Mutating an antibody Fv against phenylacetate-coenzyme A ligase

The target was this sequence from the phenylacetate-coenzyme A ligase of a Clostridiales bacterium: MDKVKGRSDDMLKIRGVNVFPSQIESVIVGNDKIGGHYQLVVRREGFADTLEVKVELVDAKILESFQDIEKLKKDLQHNLETVLGIQCKITILEPKTLERFVGKAQRIVDLRSK

The starting binder was this antibody Fv: VH: QVQLQESGPGLVAPSQSLSITCTVSGFSLTDLVINWVRQPPGKGLEWLGMIKSKGDAHYNSALKSRLSISKDNSKSQVFLKMNSLHTDDTARYYCARLLEGPKSYWGQGTTLTVSS VL: DIVLTQSPASLSASVGETVTITCRASGNVYNLLAWYQQKQGKSPQLLVYSASYLGDGVPSRFSGSGSGTQYSLKINSLQPEDFGSYYCQHAWSGSVTFGGGTKLEIK

Co-folded model of the target and the binder:
């Protein structure tokens, strides 16, 4: 019998919706223009929480096309909203820009509860 | 207590239009994605489309030319419209929250019969 | 669009048996695959999300597994309430698709 993975210590609650970083990882891994490194930033903006997903390109040459970057953002935003049920902000970064983290919780910057 | 409830006309003639309303309670519709799914009698589930939090919609490509999904956040209602009905559109119509998470939320569905 | 093919289309089994239902995707869905149960005349209910996590309140006799293009739902020690239809569903690539379904009937 396969064991069900635990989920409680990975979960974010954003606008009443449970958000799991593993869902976001699945979308990221499925995109061949994006590396595996990401950062999640959660903020309270006015009356609503926001989720920003920061990802790195695998190849900096993609930055040379405004149209390719805009398509990538729209595709990621749409795919994430389909999976998560909430809208995210996407920030696309050059390769090797994000700090390298060991665990999923270290990839989360939650600015709401300060 | 999250609830979704569909209401629709029940019976519609071919070539006419369908309008079904999904009323959402227990959630703020402003922040949510709502899906429409149908099921013909004795057949499987077919996704029709979704409305995203900001109100733009995405449709099943096979049905896109006949579908329109919209919402009114202040009334907590999502609307499904389908034009040019034919008898193959006879089905139970659901609104749902189809999340990659531990819960999904489905209405009870409303039956549409398309018959002369 | 990614097509989900379920097998078998129908299955007869006795209470107490263990059954496995499969879902093959025409392309990688990256574990963004859910399983639903639907009893006659009722709305579908979530069993498994993200390939292998149980939904809230789902008995542990259900389990999901798989990766890439091949996924399975296993039901250990079938109970009378487990008979009905089962659907896989993916949400990868910005659209939602259901498999064709598997009808599980009592033998």
């Amino acid at each position: 019998m396969d064991k069900v993975k635990g989920r409680s210590d990975d979960m974010l609650k954003i606008r009443g919706v449970n958000v799991f970083p593993s869902q976001i990882e699945s979308v990221i891994v499925g995109n061949d223009k994006i590396g595996g490194h990401y950062q999640l930033v959660v903020r309270r903006e006015g009356f609503a929480d926001t989720l920003e997903v920061k990802v790195e390109l695998v190849d900096a040459k993609i930055l040379e096309s405004f149209q390719d970057i805009e398509k990538l953002k729209k595709d990621l935003q749409h795919n994430l909203e389909t999976v998560l049920g909430i809208q995210c902000k996407i920030t696309i970064l050059e390769p090797k820009t994000l700090e390298r983290f060991v665990g999923k919780a270290q990839r989360i910057v939650d600015l709401r509860s300060k | 207590q999250v609830q979704l409830q569909e209401s629709g006309p029940g019976l519609v003639a071919p070539s006419q239009s369908l309008s079904i309303t999904c009323t959402v309670s227990g959630f703020s519709l402003t922040d949510l994605v709502i899906n429409w799914v149908r099921q013909p009698p004795g057949k499987g589930l077919e996704w029709l489309g979704m409305i995203k939090s900001k109100g733009d919609a995405h449709y099943n490509s096979a049905l896109k030319s006949r579908l329109s999904i919209s919402k009114d956040n202040s009334k907590s209602q999502v609307f499904l419209k389908m034009n040019s009905l034919h008898t193959d559109d006879t089905a139970r119509y659901y609104c749902a929250r189809l999340l990659e998470g531990p819960k999904s939320y489905w209405g009870q569905g409303t039956t549409l019969t398309v018959s002369s | 669009d990614i097509v989900l093919t379920q097998s078998p289309a129908s299955l007869s089994a006795s209470v107490g048996e263990t059954v496995t239902i499969t879902c093959r995707a025409s392309g990688n869905v990256y574990n963004l695959l859910a399983w639903y149960q639907q009893k006659q005349g009722k709305s579908p209910q979530l069993l498994v999300y993200s390939a292998s996590y149980l939904g809230d309140g789902v008995p542990s006799r259900f389990s999901g597994s798989g990766s890439g293009t091949q996924y399975s739902l296993k039901i250990n020690s079938l109970q009378p309430e487990d008979f009905g239809s089962y659907y896989c569903q993916h949400a990868w690539s910005g659209s939602v698709t259901f498999g064709g379904g598997t009808k599980l009937e009592i033998k």

Heavy and light chain residues carry the prefixes H: and L:, target residues carry none, and numbering runs sequentially along each chain. Every structure and every effect on binding here was computed, and none was measured.

The site centered on two helical stretches of the target. The light chain covered the one holding Gln23, Ser26, Val29 and Gly30. The heavy chain's CDR-H2 loop met the other at His78, Glu81 and Thr82, while CDR-H3 reached Phe20, Gln23 and Val83. In the neighboring loops, H:Val33 lay against Gly85, and H:Asp31 formed a salt bridge with Arg15. A script chose the mutations, and each step was made on the running best and compared with it.

Step 1 tested H:S53D/H:H58T. The verdict was a large predicted loss. H:Ser53 had hydrogen-bonded to Glu81 through both backbone and side chain, and H:His58 had rested against His78. The variant could not be placed reliably on the target. An aspartate facing Glu81 would bring like charges together, a plausible cause, though the two mutations were not tested separately.

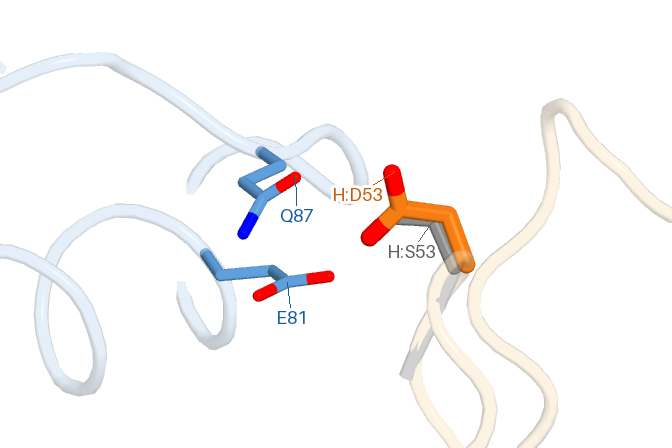
H:S53D near Glu81 and Gln87, overlaid on the earlier pose, with the old side chain gray, the new one orange and target residues blue. In every panel, a dashed line is a polar contact in that particular model; a bond that most other predictions lack is treated as absent in the text.

Step 2 was L:W92S, which on this prediction would make binding much weaker. L:Trp92, in CDR-L3, had lain over Gly30, and with serine the binding mode became uncertain. Glycine has no side chain, so it leaves a patch of helix open for a broad ring to cover. Serine was probably too small to do that.

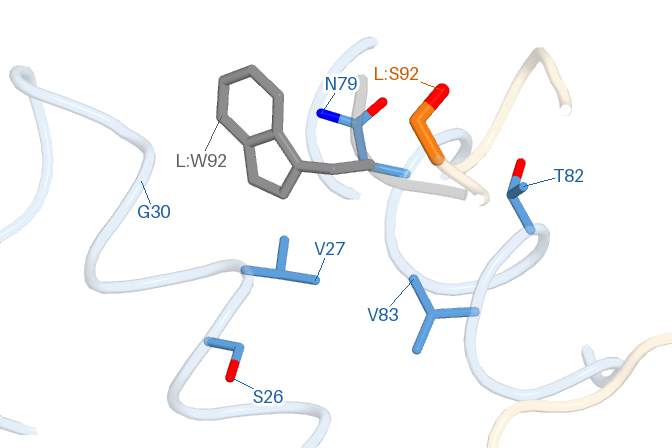
L:W92S overlaid on the earlier pose, near Gly30, Asn79 and Val83.

In step 3, the predicted binding verdict for H:K52Y/L:W92F was an improvement. H:Lys52 had hydrogen-bonded to His78 and leaned on Glu81. The tyrosine lay against both and hydrogen-bonded to Thr82, while L:Phe92 kept Gly30 covered. H:Asp56 gained a hydrogen bond and close contact with His78, as H:His58 and L:Gly94 let go of it, and H:Asp31 loosened against Arg15. A ring with a hydroxyl seems suited to this partly polar helix face, but the credit belongs to the pair. Both mutations entered the running best.

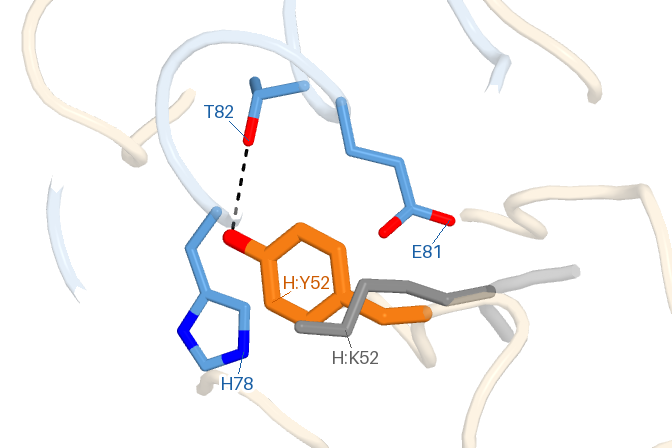
H:K52Y with His78, Glu81 and Thr82.

For the L:L32Y variant of step 4, we'd expect binding far weaker than the running best's. L:Leu32 had sat against Ser26 and Val83, bridging the two helices. Tyrosine gave no dependable model of the complex, perhaps because a longer, rigid side chain fits that junction poorly.

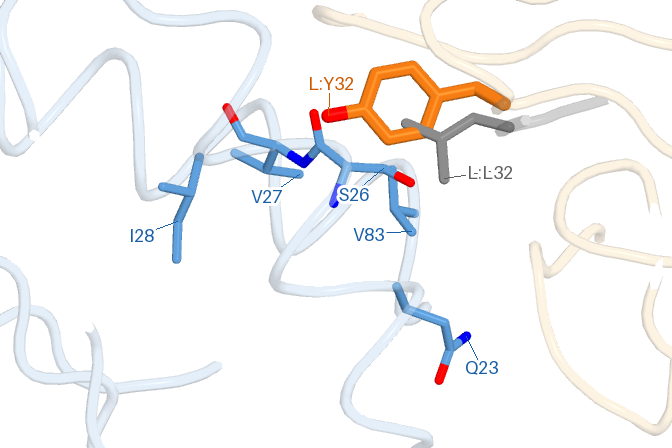
L:L32Y near Gln23, Ser26, Val27 and Val83.

Step 5 brought H:Y52D/L:Y30W, and predicted binding worsened sharply. The contacts of H:Tyr52 with His78, Glu81 and Thr82 were at stake, as were those of L:Tyr30, which covered Ser26, Val29 and Gly30 and bonded to Ser26 through its backbone. No trustworthy pose emerged. Aspartate would put a negative charge beside Glu81 and tryptophan would need more room, so either could have been responsible.

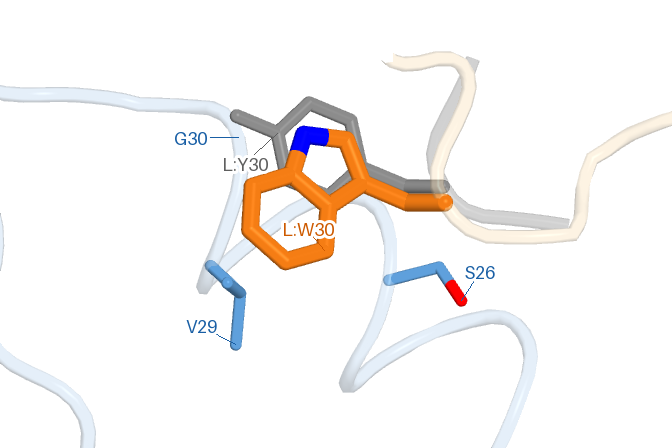
L:Y30W overlaid on the earlier pose, with Ser26, Val29 and Gly30.

Step 6 tried L:Y30Q, and the verdict was a large computed loss. The variant had no well-defined position on the target. Glutamine could in principle keep the backbone hydrogen bond to Ser26, so the likelier problem was trading a flat ring over Val29 and Gly30 for a flexible, polar chain.

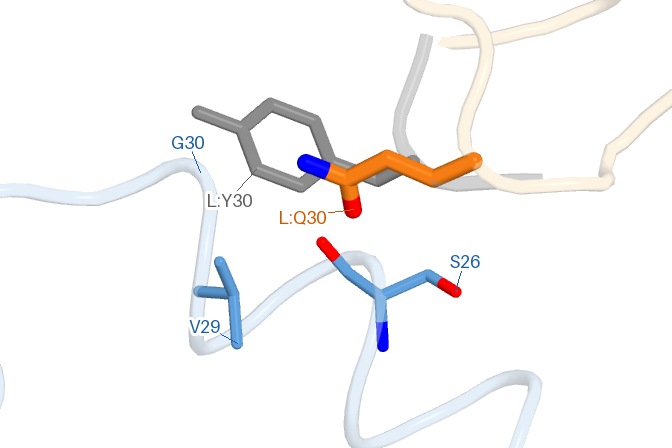
L:Y30Q with Ser26, Val29 and Gly30.

Step 7 combined H:S53T/L:S95K, which as modelled would make binding much weaker. H:Ser53 had been hydrogen-bonding to Glu81 and Gln87, while L:Ser95 only grazed Thr82. The new complex was too uncertain to read. Threonine keeps a hydroxyl but adds a methyl that might crowd the bonding site, and lysine adds length and charge. This step could not tell those effects apart.

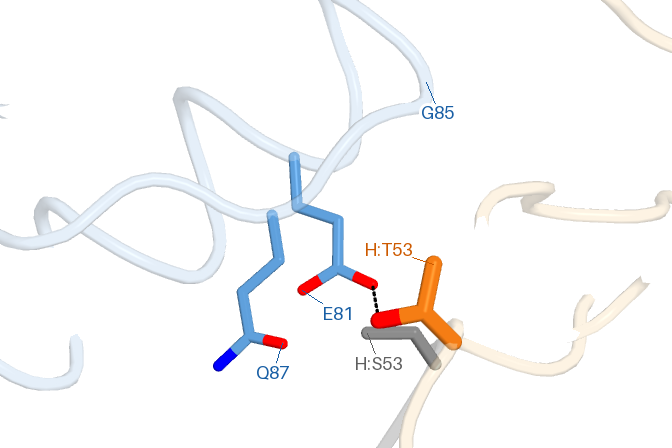
H:S53T near Glu81, Gly85 and Gln87.

In step 8, the binding verdict for L:Y30S was a steep predicted decline, again without a reliable pose. Serine retains a hydroxyl but cannot cover Ser26, Val29 and Gly30 as tyrosine did. Together with the glutamine result, this suggested that the ring mattered more than a polar tip.

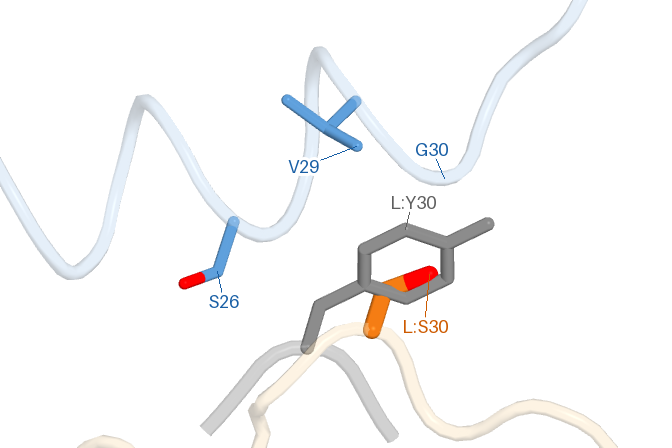
L:Y30S with Ser26, Val29 and Gly30.

For step 9's H:D31Y variant, we'd expect weaker binding than the running best's. H:Asp31 had only brushed Arg15 and Gly85. The tyrosine settled against Arg15 and Ala48, and H:Phe27 also reached Arg15. The added contact did not pay off, possibly because it cost a negative charge near the arginine.

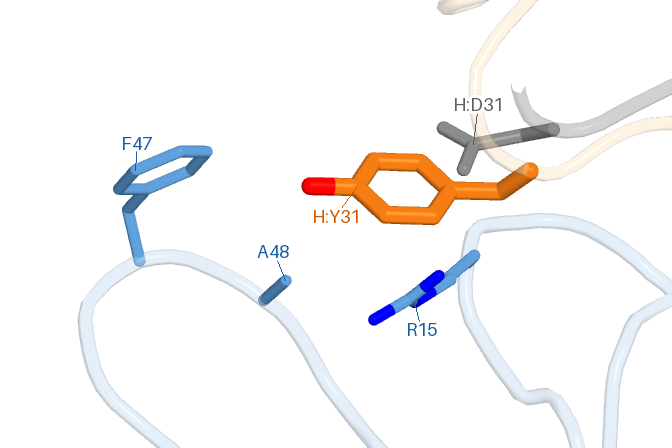
H:D31Y near Arg15, Phe47 and Ala48.

Step 10 introduced L:F92I, and modelled binding fell a long way. L:Phe92 had covered Gly30, whereas the isoleucine variant could not be positioned with confidence. Isoleucine is hydrophobic too, but branched. Since tryptophan and phenylalanine both made this contact and serine had also fared badly, a flat aromatic face appeared to be what suited the spot.

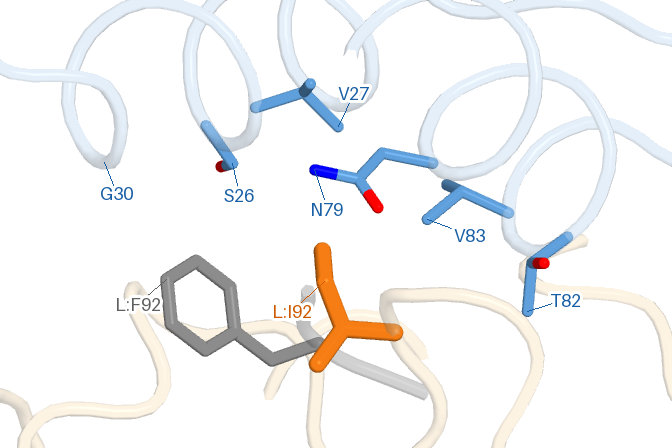
L:F92I near Gly30, Asn79 and Val83.

Step 11 tested H:P102S, and the verdict was a predicted gain. In the running best, H:Pro102 had pressed against Asn18, while the serine merely skimmed Phe20. Nearby, H:Glu100 traded its contact with Val83 for one with Val17. The serine's own contacts don't explain the gain, but removing proline's backbone constraint may have let CDR-H3 settle more comfortably. The mutation was carried forward.

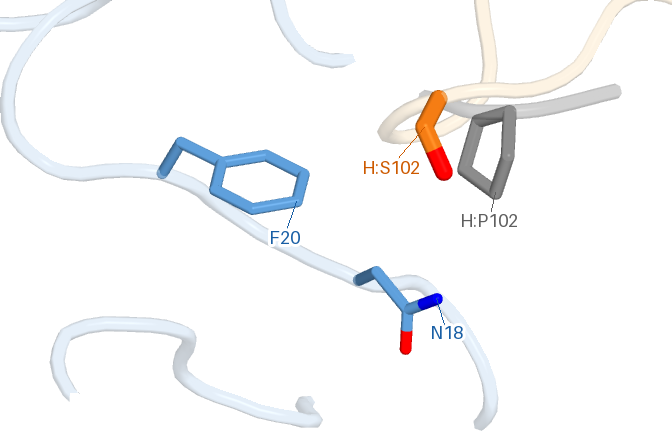
H:P102S with Asn18 and Phe20.

Step 12 paired L:Y53F/L:F92I, which on this prediction would weaken binding. L:Tyr53 had lain against Arg7, and the phenylalanine met Ser22 instead. L:Ile92 gave up Gly30 and only just reached Asn79. Hydrogen bonds appeared from H:Ser53 to Gln87, H:Gly101 to Leu84 and L:Ser93 to Asn79. However, L:Gly94 lost its bond to Asn79, H:Val33 left Gly85 and H:Met50 left Thr82. Uncovering Gly30 fits the loss seen in step 10, though the share due to L:Y53F remained unknown.

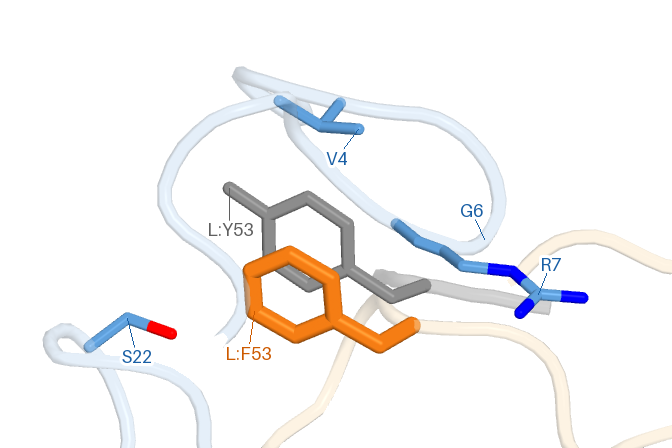
L:Y53F near Gly6, Arg7 and Ser22.

In step 13, the computed binding verdict for L:S50W was an improvement. L:Ser50, in CDR-L2, had hardly reached Gln23. Tryptophan lay against Ser22 and Gln23 and made hydrogen bonds to Ser26 and the backbone of Ser22. Its neighbor L:Tyr53 also gained contact with Phe20 and a hydrogen bond to Ser22. The indole probably filled unused space while offering an NH to a polar stretch of helix. This variant became the running best.

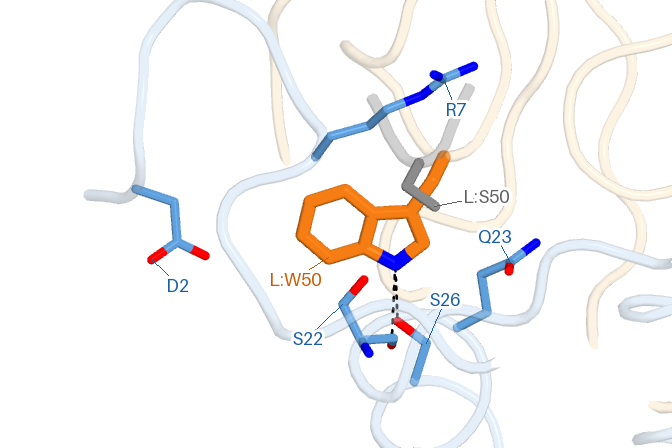
L:S50W with Ser22, Gln23 and Ser26.

For the H:L99T/L:S52D variant of step 14, we'd expect binding below the running best's. H:Leu99 had lightly touched Gln23, Val83, Leu84 and Gly85, while the threonine met Val83 and hydrogen-bonded to the Thr82 backbone. L:Ser52 had grazed Lys5, while the aspartate formed a salt bridge with Lys3. Meanwhile, H:Arg97 lost its hydrogen bond to the Gly85 backbone. That loss may have outweighed the new polar contacts, which must compete with water, but neither mutation could be singled out.

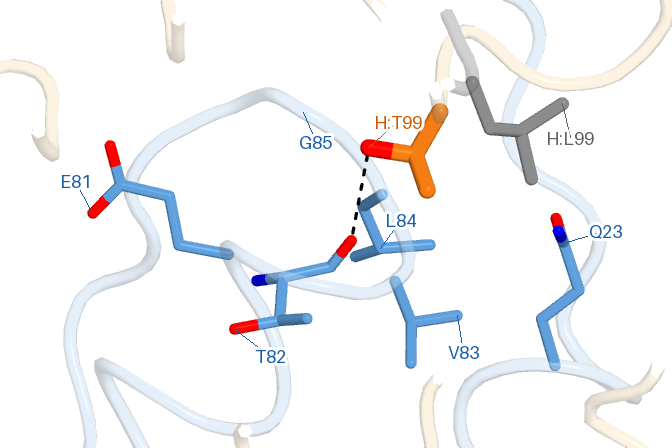
H:L99T near Gln23, Thr82, Val83, Leu84 and Gly85.

Step 15 made H:E100Q, and predicted binding held about level. Glutamate and glutamine both rested against Val17. The two have nearly the same shape, so the charge seemed to matter little beside this hydrophobic neighbor. The running best kept its glutamate.

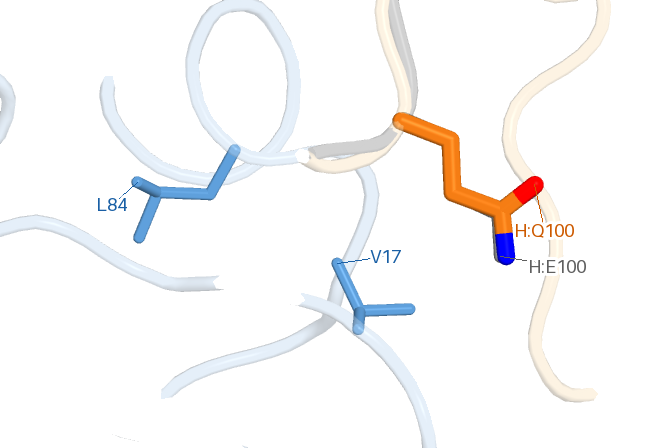
H:E100Q with Val17 and Leu84.

Step 16 tried H:V33T/H:G101F, and the verdict was a large predicted loss. H:Thr33 kept valine's contacts with Glu81 and Gly85 and added a backbone hydrogen bond to Gly85. H:Gly101 had been in faint contact with Val17, Asn18 and Leu84, and the phenylalanine pressed against these and Gln23. Elsewhere, H:Asp56 no longer lay close against His78. These contacts hardly explain so large a drop. Strain from replacing a loop glycine is one possibility, and the cost of burying threonine's hydroxyl is another.

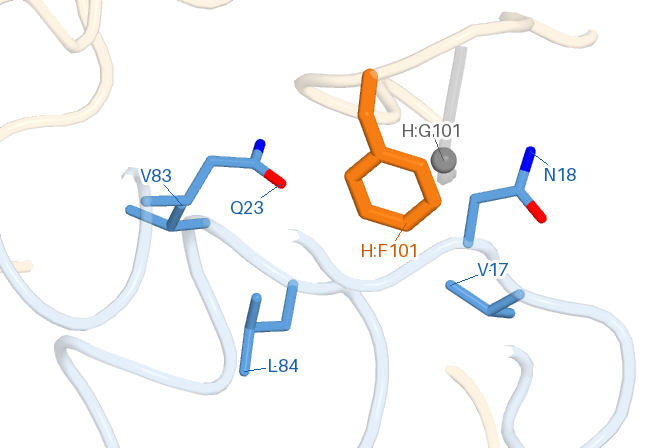
H:G101F near Val17, Asn18, Gln23 and Leu84.

Step 17 was H:R97Y, which on this prediction would make binding far weaker. H:Arg97 had hydrogen-bonded to the Gly85 backbone, and with tyrosine no convincing pose was found. Backbone carbonyls just past the end of a helix are good partners for arginine's long, positive side chain. Tyrosine probably could not stand in, though it may also have disturbed the base of CDR-H3.

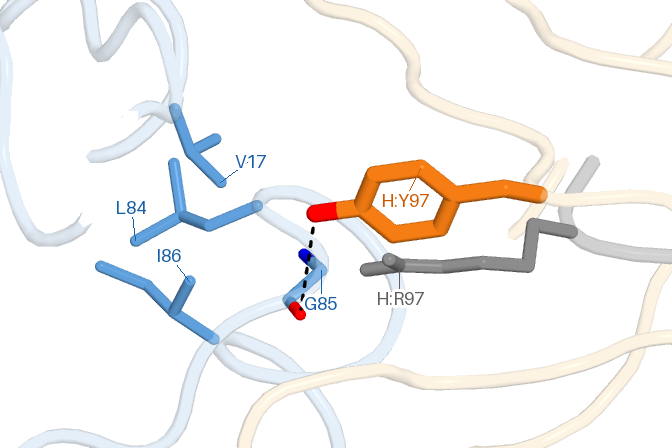
H:R97Y near Val17, Leu84, Gly85 and Ile86.

Step 18 applied L:L32Y to the updated running best, and the predicted binding verdict was much worse. This time there was a pose to inspect. Tyrosine kept leucine's contacts with Ser26 and Val83 and hydrogen-bonded to the backbones of Gln23 and Val27. H:Tyr52 gained a bond to the His78 backbone, L:Ser93 bonded to Asn79 and L:Phe92 reached Val83. But L:Tyr30 lost both its hydrogen bond and its close contact with Ser26, and H:Met50 left Thr82. The larger ring seemed to make room for itself at its neighbors' expense, consistent with step 4.

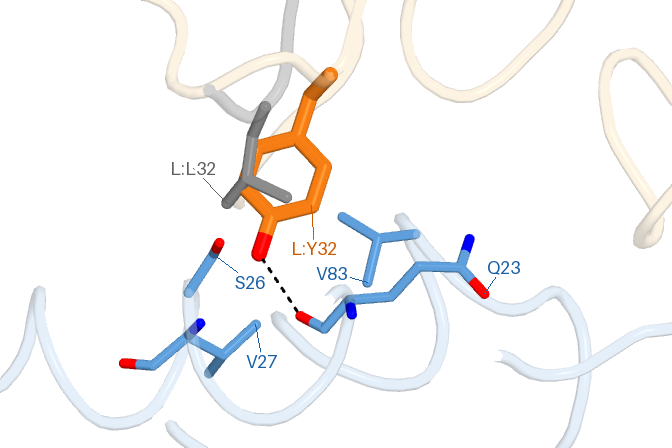
L:L32Y with Gln23, Ser26, Val27 and Val83.

The best design overall came from step 13 and carried H:K52Y/H:P102S/L:S50W/L:W92F. It had a confidently modelled interface and was predicted to bind far better than the start.

Its sequence was: VH: QVQLQESGPGLVAPSQSLSITCTVSGFSLTDLVINWVRQPPGKGLEWLGMIYSKGDAHYNSALKSRLSISKDNSKSQVFLKMNSLHTDDTARYYCARLLEGSKSYWGQGTTLTVSS VL: DIVLTQSPASLSASVGETVTITCRASGNVYNLLAWYQQKQGKSPQLLVYWASYLGDGVPSRFSGSGSGTQYSLKINSLQPEDFGSYYCQHAFSGSVTFGGGTKLEIK

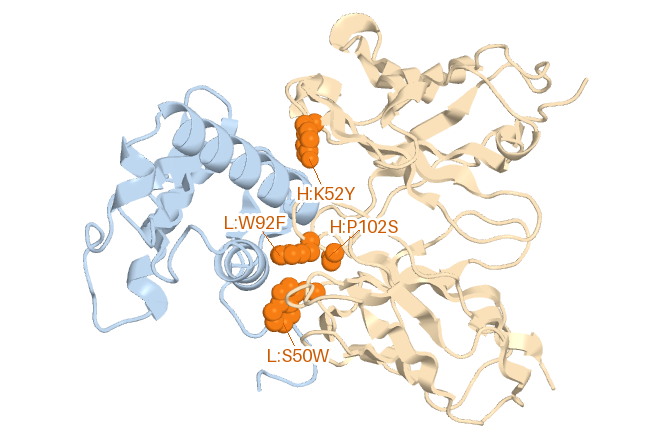
The whole final complex, with the target pale blue, the binder pale orange and side chains that differ from the start as orange spheres.

Along the helix from Ser22 to Gly30, the predictions favor aromatic cover. That means tyrosine at L:30 over Val29 and Gly30, a flat ring such as phenylalanine at L:92 beside Gly30, and tryptophan at L:50 against Ser22 and Gln23, with L:Tyr49 and L:Tyr53 extending the cover to Phe20. At L:32, between Ser26 and Val83, they prefer leucine to the bulkier tyrosine.

Around the other helix, the favored design mixes surface contact with well-placed polar groups. H:Tyr52 spans His78, Glu81 and Thr82, H:Ser53 bonds to Glu81, H:Asp56 engages Lys74 and His78, and H:Val33 and H:Met50 supply hydrophobic contact. The evidence at these positions comes from paired mutations or the modelled contacts alone. Single mutations support arginine at H:97 for the Gly85 backbone, aspartate at H:31 for a salt bridge with Arg15, and serine over proline at H:102, while H:100 accepts either glutamate or glutamine.

The predictions argue against removing the rings over Gly30, crowding the junction of the helices or giving up the arginine at Gly85, and more tentatively against placing acids beside Glu81. Several variants added contacts and were still predicted to bind worse, so a new contact has to be weighed against the ones it displaces.